Interviewer: The binder, a nanobody, covers a patch of strands, helices and loops on the ribosomal silencing factor RsfS from Actinomycetes.

The target is: MAVSELALDLVRKAALKAYQRGALEPVALDVSERVFLTDVFLVLSADSQRGVKAAADAVDEAMVAEGIRPLRREGADAANWVLMDYDHFVVHIFLDEQREFYGLERLWGDCPSVDLQLPAERPAEAKAEPEEVNTIIGL

The starting binder is: QVQLVESGGGLVQPRGSLRLSCAASGFTSDNYLMSWYRQAPGKEREMVSTISILYGGTNYSDSVKGRFTISRDNAKNTVYLHMNSLKPEDTAVYYCNAGRPDSTPWGQGTQVTVSS

Co-folded model of the target and the binder:
């Protein structure tokens, strides 16, 4: 089963927003041939628990802008490993020292990677969006 | 509290088989990884096999691939390591570990001895 164009578009938007917010080593794996519950794992790191929470917030903001809420979210309080399940893709955000220990990527290391199409340099994030989110309709 | 209890270790002849069990309790989420590690005398602890409880993916170290199988009992919070074609170099204490968003508990270990 192939990853849908919609799932690819959403994963790239989530990854871009998280990357802008400082997330490290973004990797996406096409797990659609191996995993029943989802099609893509997006794996991100941060070098602090604060950075993990910031990356999770960035993913949430990008998905809210698309009108999408997660089916489940786990681990946000401890911020060692945050899971955000968006049905057709799942976001995993690790404190970077924990990413190697958990070894999640090794479980699906033979799965094809997804090109996230991220720019080589981390783009600056527009500052106005957070202030507008609280005043816009539909939230 | 999360608790892990290993069992099934013992003495076995070469080319024999064993099944190790890791019974887990106290979990409130199925989002975790269960891993078997082993440590032989004078060596560092090494990963043997891992399973994702939620997603079902598995991984094996090269030294056990094709001989060992990790599985989960659908009705229980128990993970098995099925060890076939055992060799003297498989002699070690085998530990289970749960990799979870909120903690990474370890079991106390079970001894496997393959006679030479």
């Amino acid at each position: 089963m192939a990853v849908s164009e919609l799932a690819l578009d959403l994963v790239r938007k989530a990854a871009l927003k998280a990357y802008q917010r400082g997330a490290l080593e973004p990797v996406a794996l096409d797990v659609s041939e191996r995993v029943f519950l989802t099609d893509v794992f997006l794996v991100l790191s941060a070098d602090s628990q604060r950075g993990v929470k910031a990356a999770a917030d960035a993913v949430d903001e990008a998905m809210v802008a698309e009108g999408i809420r997660p089916l489940r979210r786990e681990g946000a309080d401890a911020a060692n490993w945050v899971l955000m399940d968006y049905d057709h893709f799942v976001v995993h955000i690790f404190l970077d020292e924990q990413r190697e220990f958990y070894g999640l990527e090794r479980l699906w290391g033979d799965c094809p990677s997804v090109d996230l199409q991220l720019p080589a340099e981390r783009p600056a994030e527009a500052k106005a969006e957070p202030e507008e989110v609280n005043t816009i309709i539909g939230l | 509290q999360v608790q892990l209890v290993e069992s099934g270790g013992g003495l076995v002849q070469p080319r024999g088989s064993l099944r190790l069990s890791c019974a887990a309790s106290g979990f409130t989420s199925d989002n975790y990884l269960m891993s078997w590690y082993r440590q032989a005398p004078g060596k560092e602890r090494e990963m043997v096999s891992t399973i994702s409880i939620l997603y079902g993916g598995t991984n094996y170290s090269d030294s056990v691939k094709g001989r060992f199988t990790i599985s989960r009992d659908n009705a229980k919070n128990t993970v098995y390591l099925h060890m076939n074609s055992l060799k003297p170099e498989d002699t070690a204490v085998y530990y289970c570990n749960a990799g979870r968003p909120d903690s990474t508990p370890w079991g106390q270990g079970t001894q496997v001895t393959v006679s030479s």

How do they meet?

Designer: Numbering each chain sequentially, binder Leu33 and Pro101 rest on target Trp81, binder Tyr55 lies among hydrophobic residues, and binder Asp30 pairs with target Arg72. All structures and effects come from a computed assessment of the interface, not from measurement.

Interviewer: The best design so far is our reference. True or false: Thr58Trp, Asn59Gln and Gly99Val would cost some binding.

Designer: False; predicted binding is about the same, so the reference stays. In CDR2, Gln59 adds target Arg106 while Trp58 only grazes the surface. In CDR3, Val99 meets target Trp81, but binder Leu33 and Thr104 leave target Tyr102, perhaps cancelling the gains.

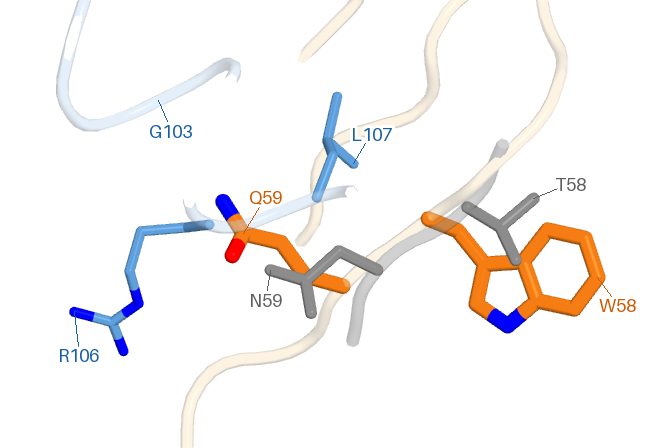
Asn59Gln and Thr58Trp near target Arg106 and Leu107, with old side chains gray, new ones orange and target residues blue. Here and below, any dashes link polar atoms that lie close in one sampled model; some don't hold up in repeat predictions, and the text doesn't count them.

Interviewer: What's the effect of Asp30Ala with Tyr55Arg?

Designer: Negative, and strongly so in the prediction. No reliable pose emerges. Removing the salt bridge and putting charge into a hydrophobic patch could both contribute.

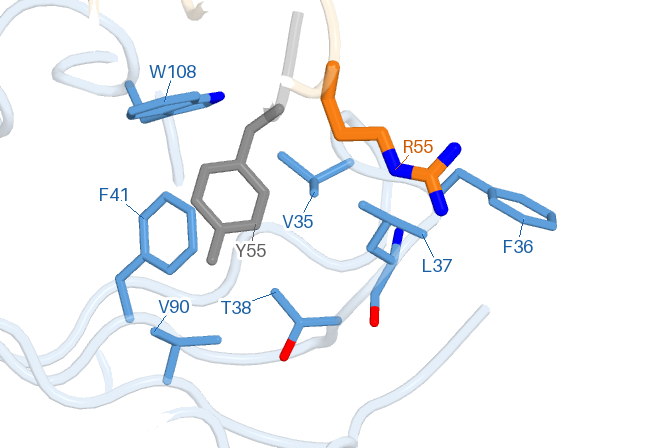
Tyr55Arg, laid onto the earlier pose, near target Val35, Leu37, Phe41 and Trp108.

Interviewer: Suppose Ser52Gln and Gly99Ile go in. What happens?

Designer: Predicted binding increases greatly, making this the reference. Binder Gln52 hydrogen-bonds to target Trp108 and reaches Leu104, while Ile99 lies against target Phe101 and Tyr102, where glycine offers little. Both may fill empty space.

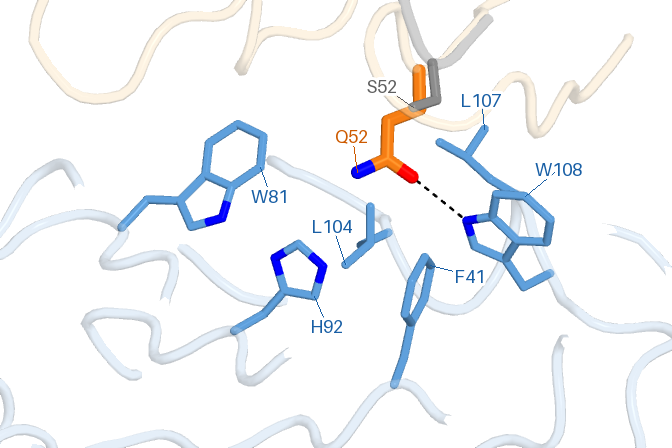
Ser52Gln among target Trp81, Leu104 and Trp108.

Interviewer: Does the Leu33Phe, Gly57Lys, Pro101Ala variant bind more tightly than the reference?

Designer: No, far less tightly, as modelled. Binder Phe33 trades target Tyr102 for Leu104 and Leu107. Lys57 pairs with target Asp110 but approaches the positive Arg34, and Ala101 loses proline's backbone hydrogen bond to target Asn80.

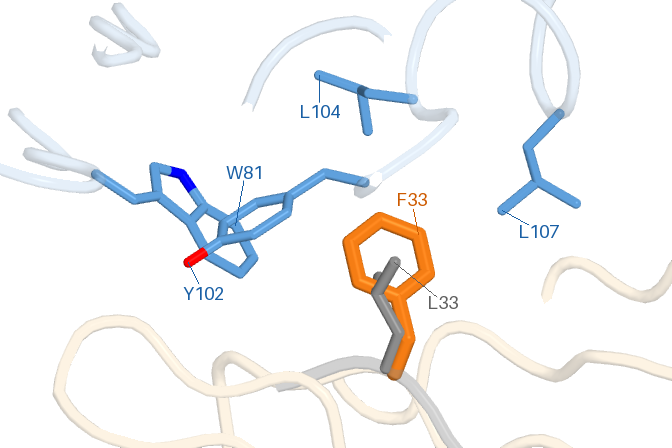
Leu33Phe beside target Trp81, Tyr102, Leu104 and Leu107.

Interviewer: Is binding enhanced by Leu54Glu with Pro101Phe?

Designer: No, it is predicted to diminish. Binder Glu54 gains a salt bridge to target Arg72 as binder Ser29 and Asp30 lose their bonds to it, suggesting competition for one partner. Phe101 shifts from target Trp81 to Gly75.

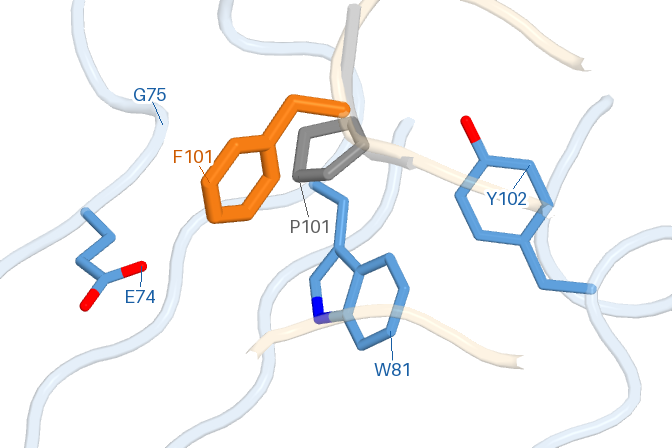
Pro101Phe near target Gly75 and Trp81.

Interviewer: True or false: Gln52Tyr, Leu54Arg and Ile99Arg would cost some binding.

Designer: False; the design gains predicted binding and becomes the reference. Binder Tyr52 sets its ring against target Trp81, His92 and Leu104. Arg99 keeps the packing on target Phe101 and Tyr102 and adds hydrogen bonds to their backbone. Arg54 touches target Leu37, though close to the like charge of Arg72.

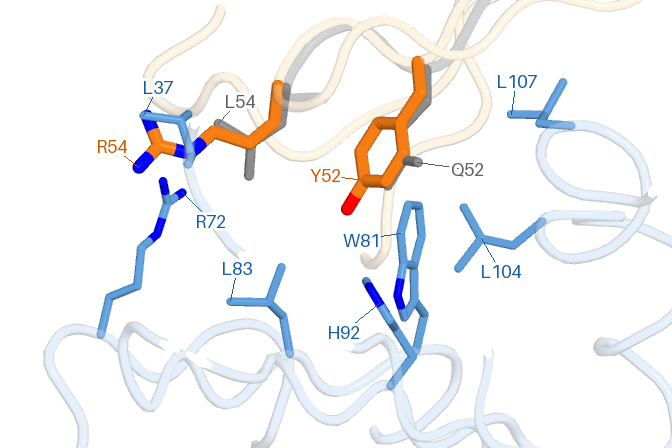
Gln52Tyr and Leu54Arg among target Leu37, Arg72, Trp81 and His92.

Interviewer: What's the effect of Leu33Val, Thr58Phe and Pro101Leu?

Designer: Sharply negative, by prediction. The shorter Val33 loses target Tyr102, Phe58 hardly reaches the target, and Leu101 drops the bond to target Asn80. Binder Asp30 also loses its salt bridge.

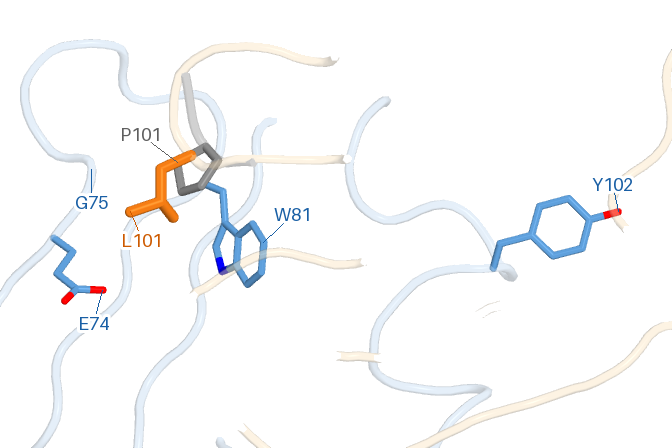
Pro101Leu beside target Glu74, Gly75 and Trp81.

Interviewer: What happens if Arg100Lys and Pro101Ser are introduced?

Designer: Computed binding decreases greatly. The pose changes, and these CDR3 residues exchange backbone bonds to target Tyr102 and Asn80 for contacts with target Glu5 and Asp9. Proline's rigidity may help hold the original loop shape.

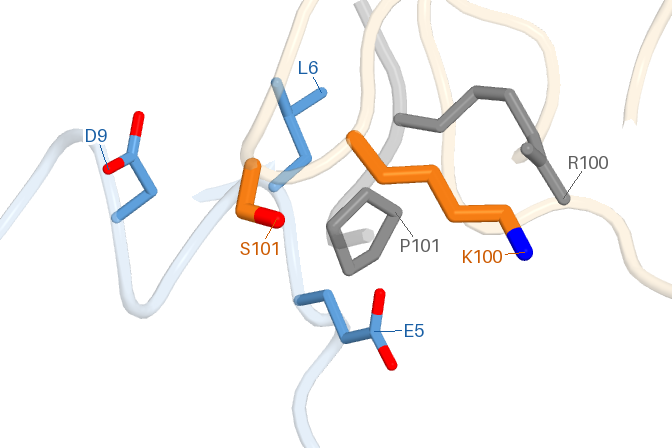
Arg100Lys and Pro101Ser near target Glu5, Leu6 and Asp9, with the old binder laid onto the new pose.

Interviewer: Does Tyr52Val alone bind more tightly?

Designer: No, it is expected to bind far less tightly, and its placement is uncertain. Valine is probably too small to span target Trp81, His92 and Leu104 as the ring does.

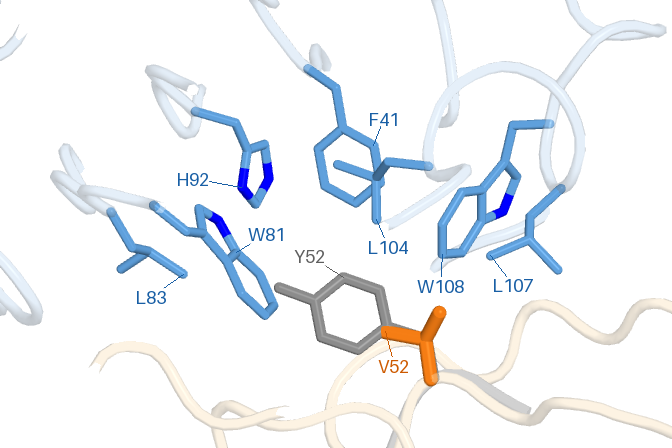
Tyr52Val with target Trp81, His92 and Leu104.

Interviewer: Is binding enhanced by Tyr52Ser with Arg99Ala?

Designer: No, greatly diminished in the prediction. Binder Ser52 gives up the ring's packing, and Ala99 still touches target Tyr102 but has no side chain capable of hydrogen bonding. The backbone bonds from binder Arg100 and Pro101 disappear too.

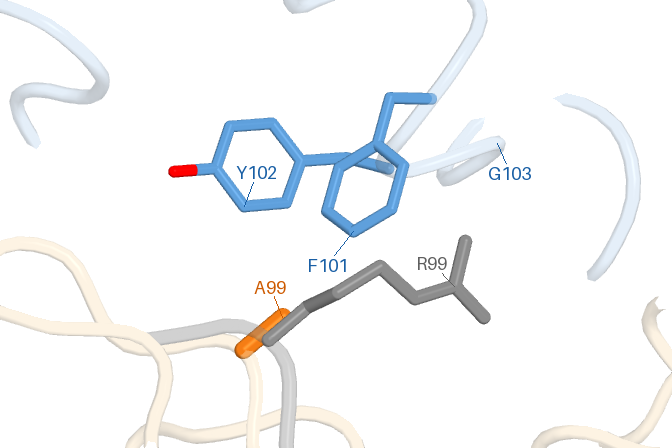
Arg99Ala beside target Phe101, Tyr102 and Gly103.

Interviewer: True or false: Leu33Phe with Gly57Ala would cost some binding.

Designer: True, much predicted binding is lost. Phe33 adds target Leu104 and Leu107, and Ala57 meets target Trp108. However, binder Tyr52 loses Leu104 and binder Pro101 its backbone bond, so the added bulk may displace useful neighbours.

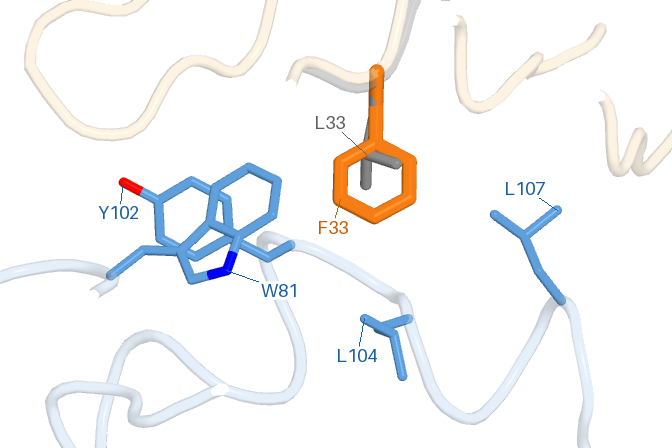
Leu33Phe among target Trp81, Tyr102, Leu104 and Leu107.

Interviewer: What's the effect of Asn31Tyr, Leu33Phe and Arg99Ala?

Designer: Negative, as computed. In CDR1, Tyr31 hydrogen-bonds to target Asp85 but leaves Trp81, and Phe33 again reaches the two target leucines. Losing the bonds made by binder Arg99 and Asp30 may outweigh those additions.

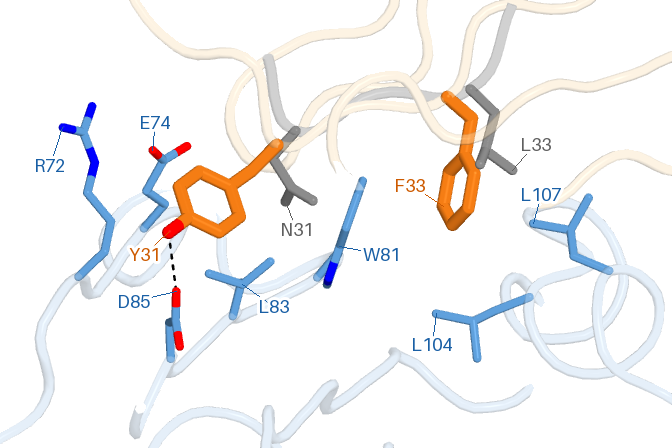
Asn31Tyr and Leu33Phe near target Arg72, Trp81, Asp85 and Leu104.

Interviewer: Suppose a round brings Ser29Tyr, Tyr52Leu and Tyr55Ile. What happens?

Designer: Modelled binding decreases steeply. Tyr29 loses serine's hydrogen bond to target Glu74, and Leu52 leaves target His92 and Leu104. Ile55 keeps target Phe41 and Val90 but misses Val35, Leu37, Thr38 and Trp108, so hydrophobicity alone may not replace these rings.

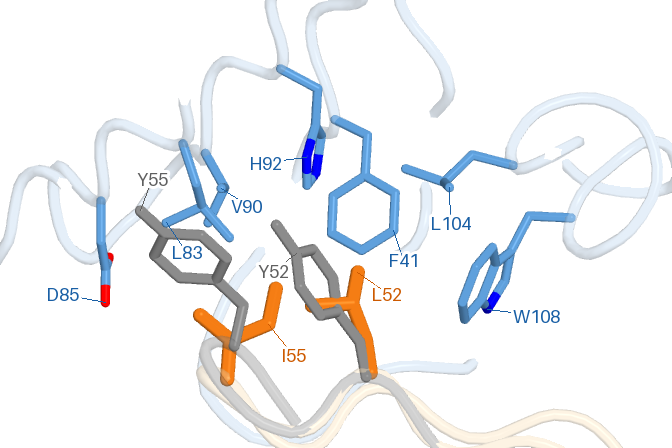
Tyr55Ile and Tyr52Leu near target Phe41, Val90 and Trp108, with the old binder laid onto the new pose.

Interviewer: Does Tyr55Arg by itself bind more tightly than the reference?

Designer: No, far less tightly, by prediction. Arg55 hydrogen-bonds to target Thr38 and pairs with Asp85, but abandons target Leu37, Val90 and Trp108. The polar bonds apparently cannot repay the lost hydrophobic burial.

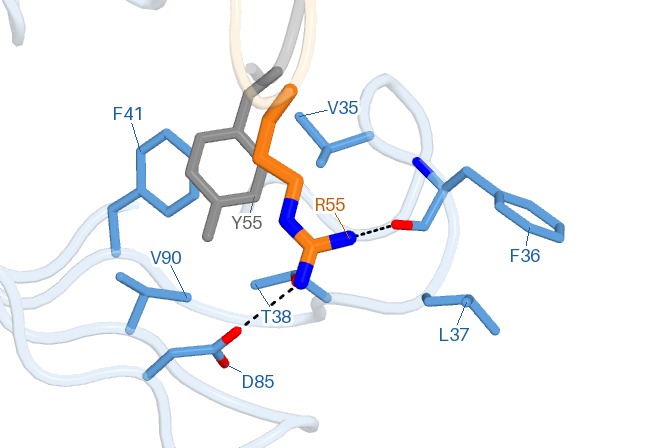
Tyr55Arg among target Leu37, Thr38, Phe41 and Asp85.

Interviewer: Is binding enhanced by Arg99Ile?

Designer: No, predicted binding is diminished. Isoleucine still lies against target Phe101 and Tyr102 but loses the hydrogen bonds to their backbone, and binder Arg100 and Pro101 lose their own bonds. This isolates arginine's advantage, probably as an anchor for CDR3.

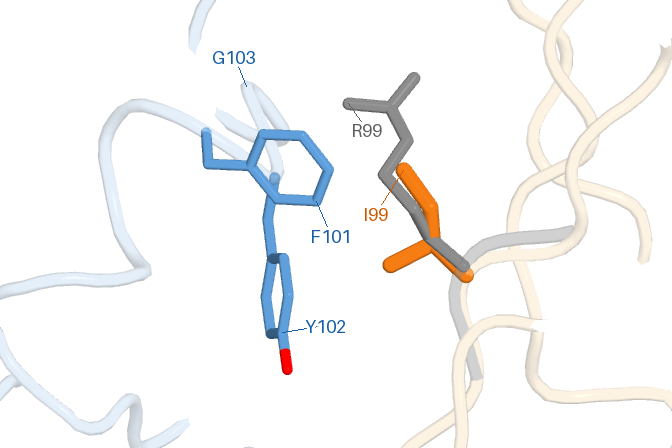
Arg99Ile beside target Phe101, Tyr102 and Gly103.

Interviewer: True or false: Arg54Gly with Pro101Leu would cost some binding.

Designer: True, modelled binding drops. Gly54 only brushes target Leu37, Leu101 loses the bond to target Asn80, and binder Leu33 comes away from target Trp81 and Tyr102. Either substitution could be responsible.

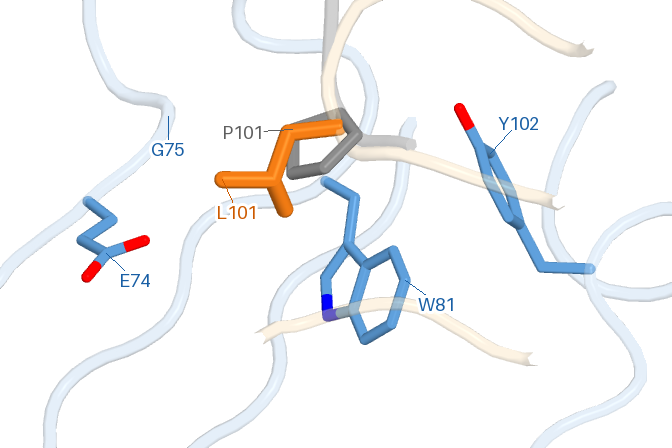
Pro101Leu near target Glu74, Gly75 and Trp81.

Interviewer: What's the effect of Arg54Leu?

Designer: Positive, as predicted, so this becomes the reference. Arginine touches target Leu37 but sits near the positive target Arg72, whereas leucine rests against Arg72 itself. Relief of charge repulsion is the likely reason.

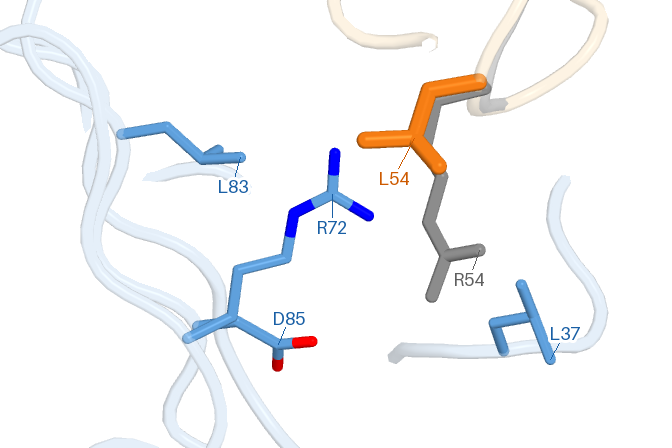
Arg54Leu near target Leu37 and Arg72.

Interviewer: Which design is best overall?

Designer: That one, with far better predicted binding than the start. It carries Ser52Tyr and Gly99Arg, with the original Leu54 restored.

Its sequence is: QVQLVESGGGLVQPRGSLRLSCAASGFTSDNYLMSWYRQAPGKEREMVSTIYILYGGTNYSDSVKGRFTISRDNAKNTVYLHMNSLKPEDTAVYYCNARRPDSTPWGQGTQVTVSS

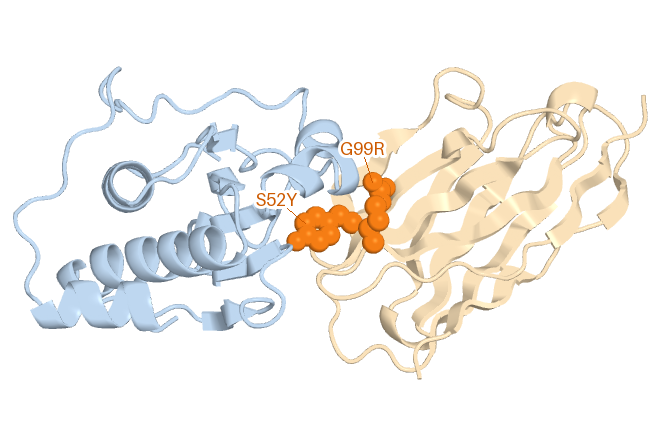
The whole final complex, with the target pale blue, the binder pale orange, and the Ser52Tyr and Gly99Arg side chains as orange spheres.

Interviewer: What does this target want from a binder?

Designer: The predictions favor two aromatic rings in CDR2: Tyr52 against target Trp81, His92 and Leu104, and Tyr55 in the hydrophobic patch around target Phe41 and Trp108. They also favor an uncharged Leu54 beside target Arg72, and Arg99, which combines packing with hydrogen bonds to the target backbone. Single substitutions support all four.

Less certainly, since these positions only change alongside others, they favor keeping binder Asp30 for its salt bridge, and the medium-sized Leu33 and rigid Pro101 on target Trp81. They disfavor small side chains at binder position 52, charge at 54 or 55, and bulk that adds contacts at the expense of existing ones.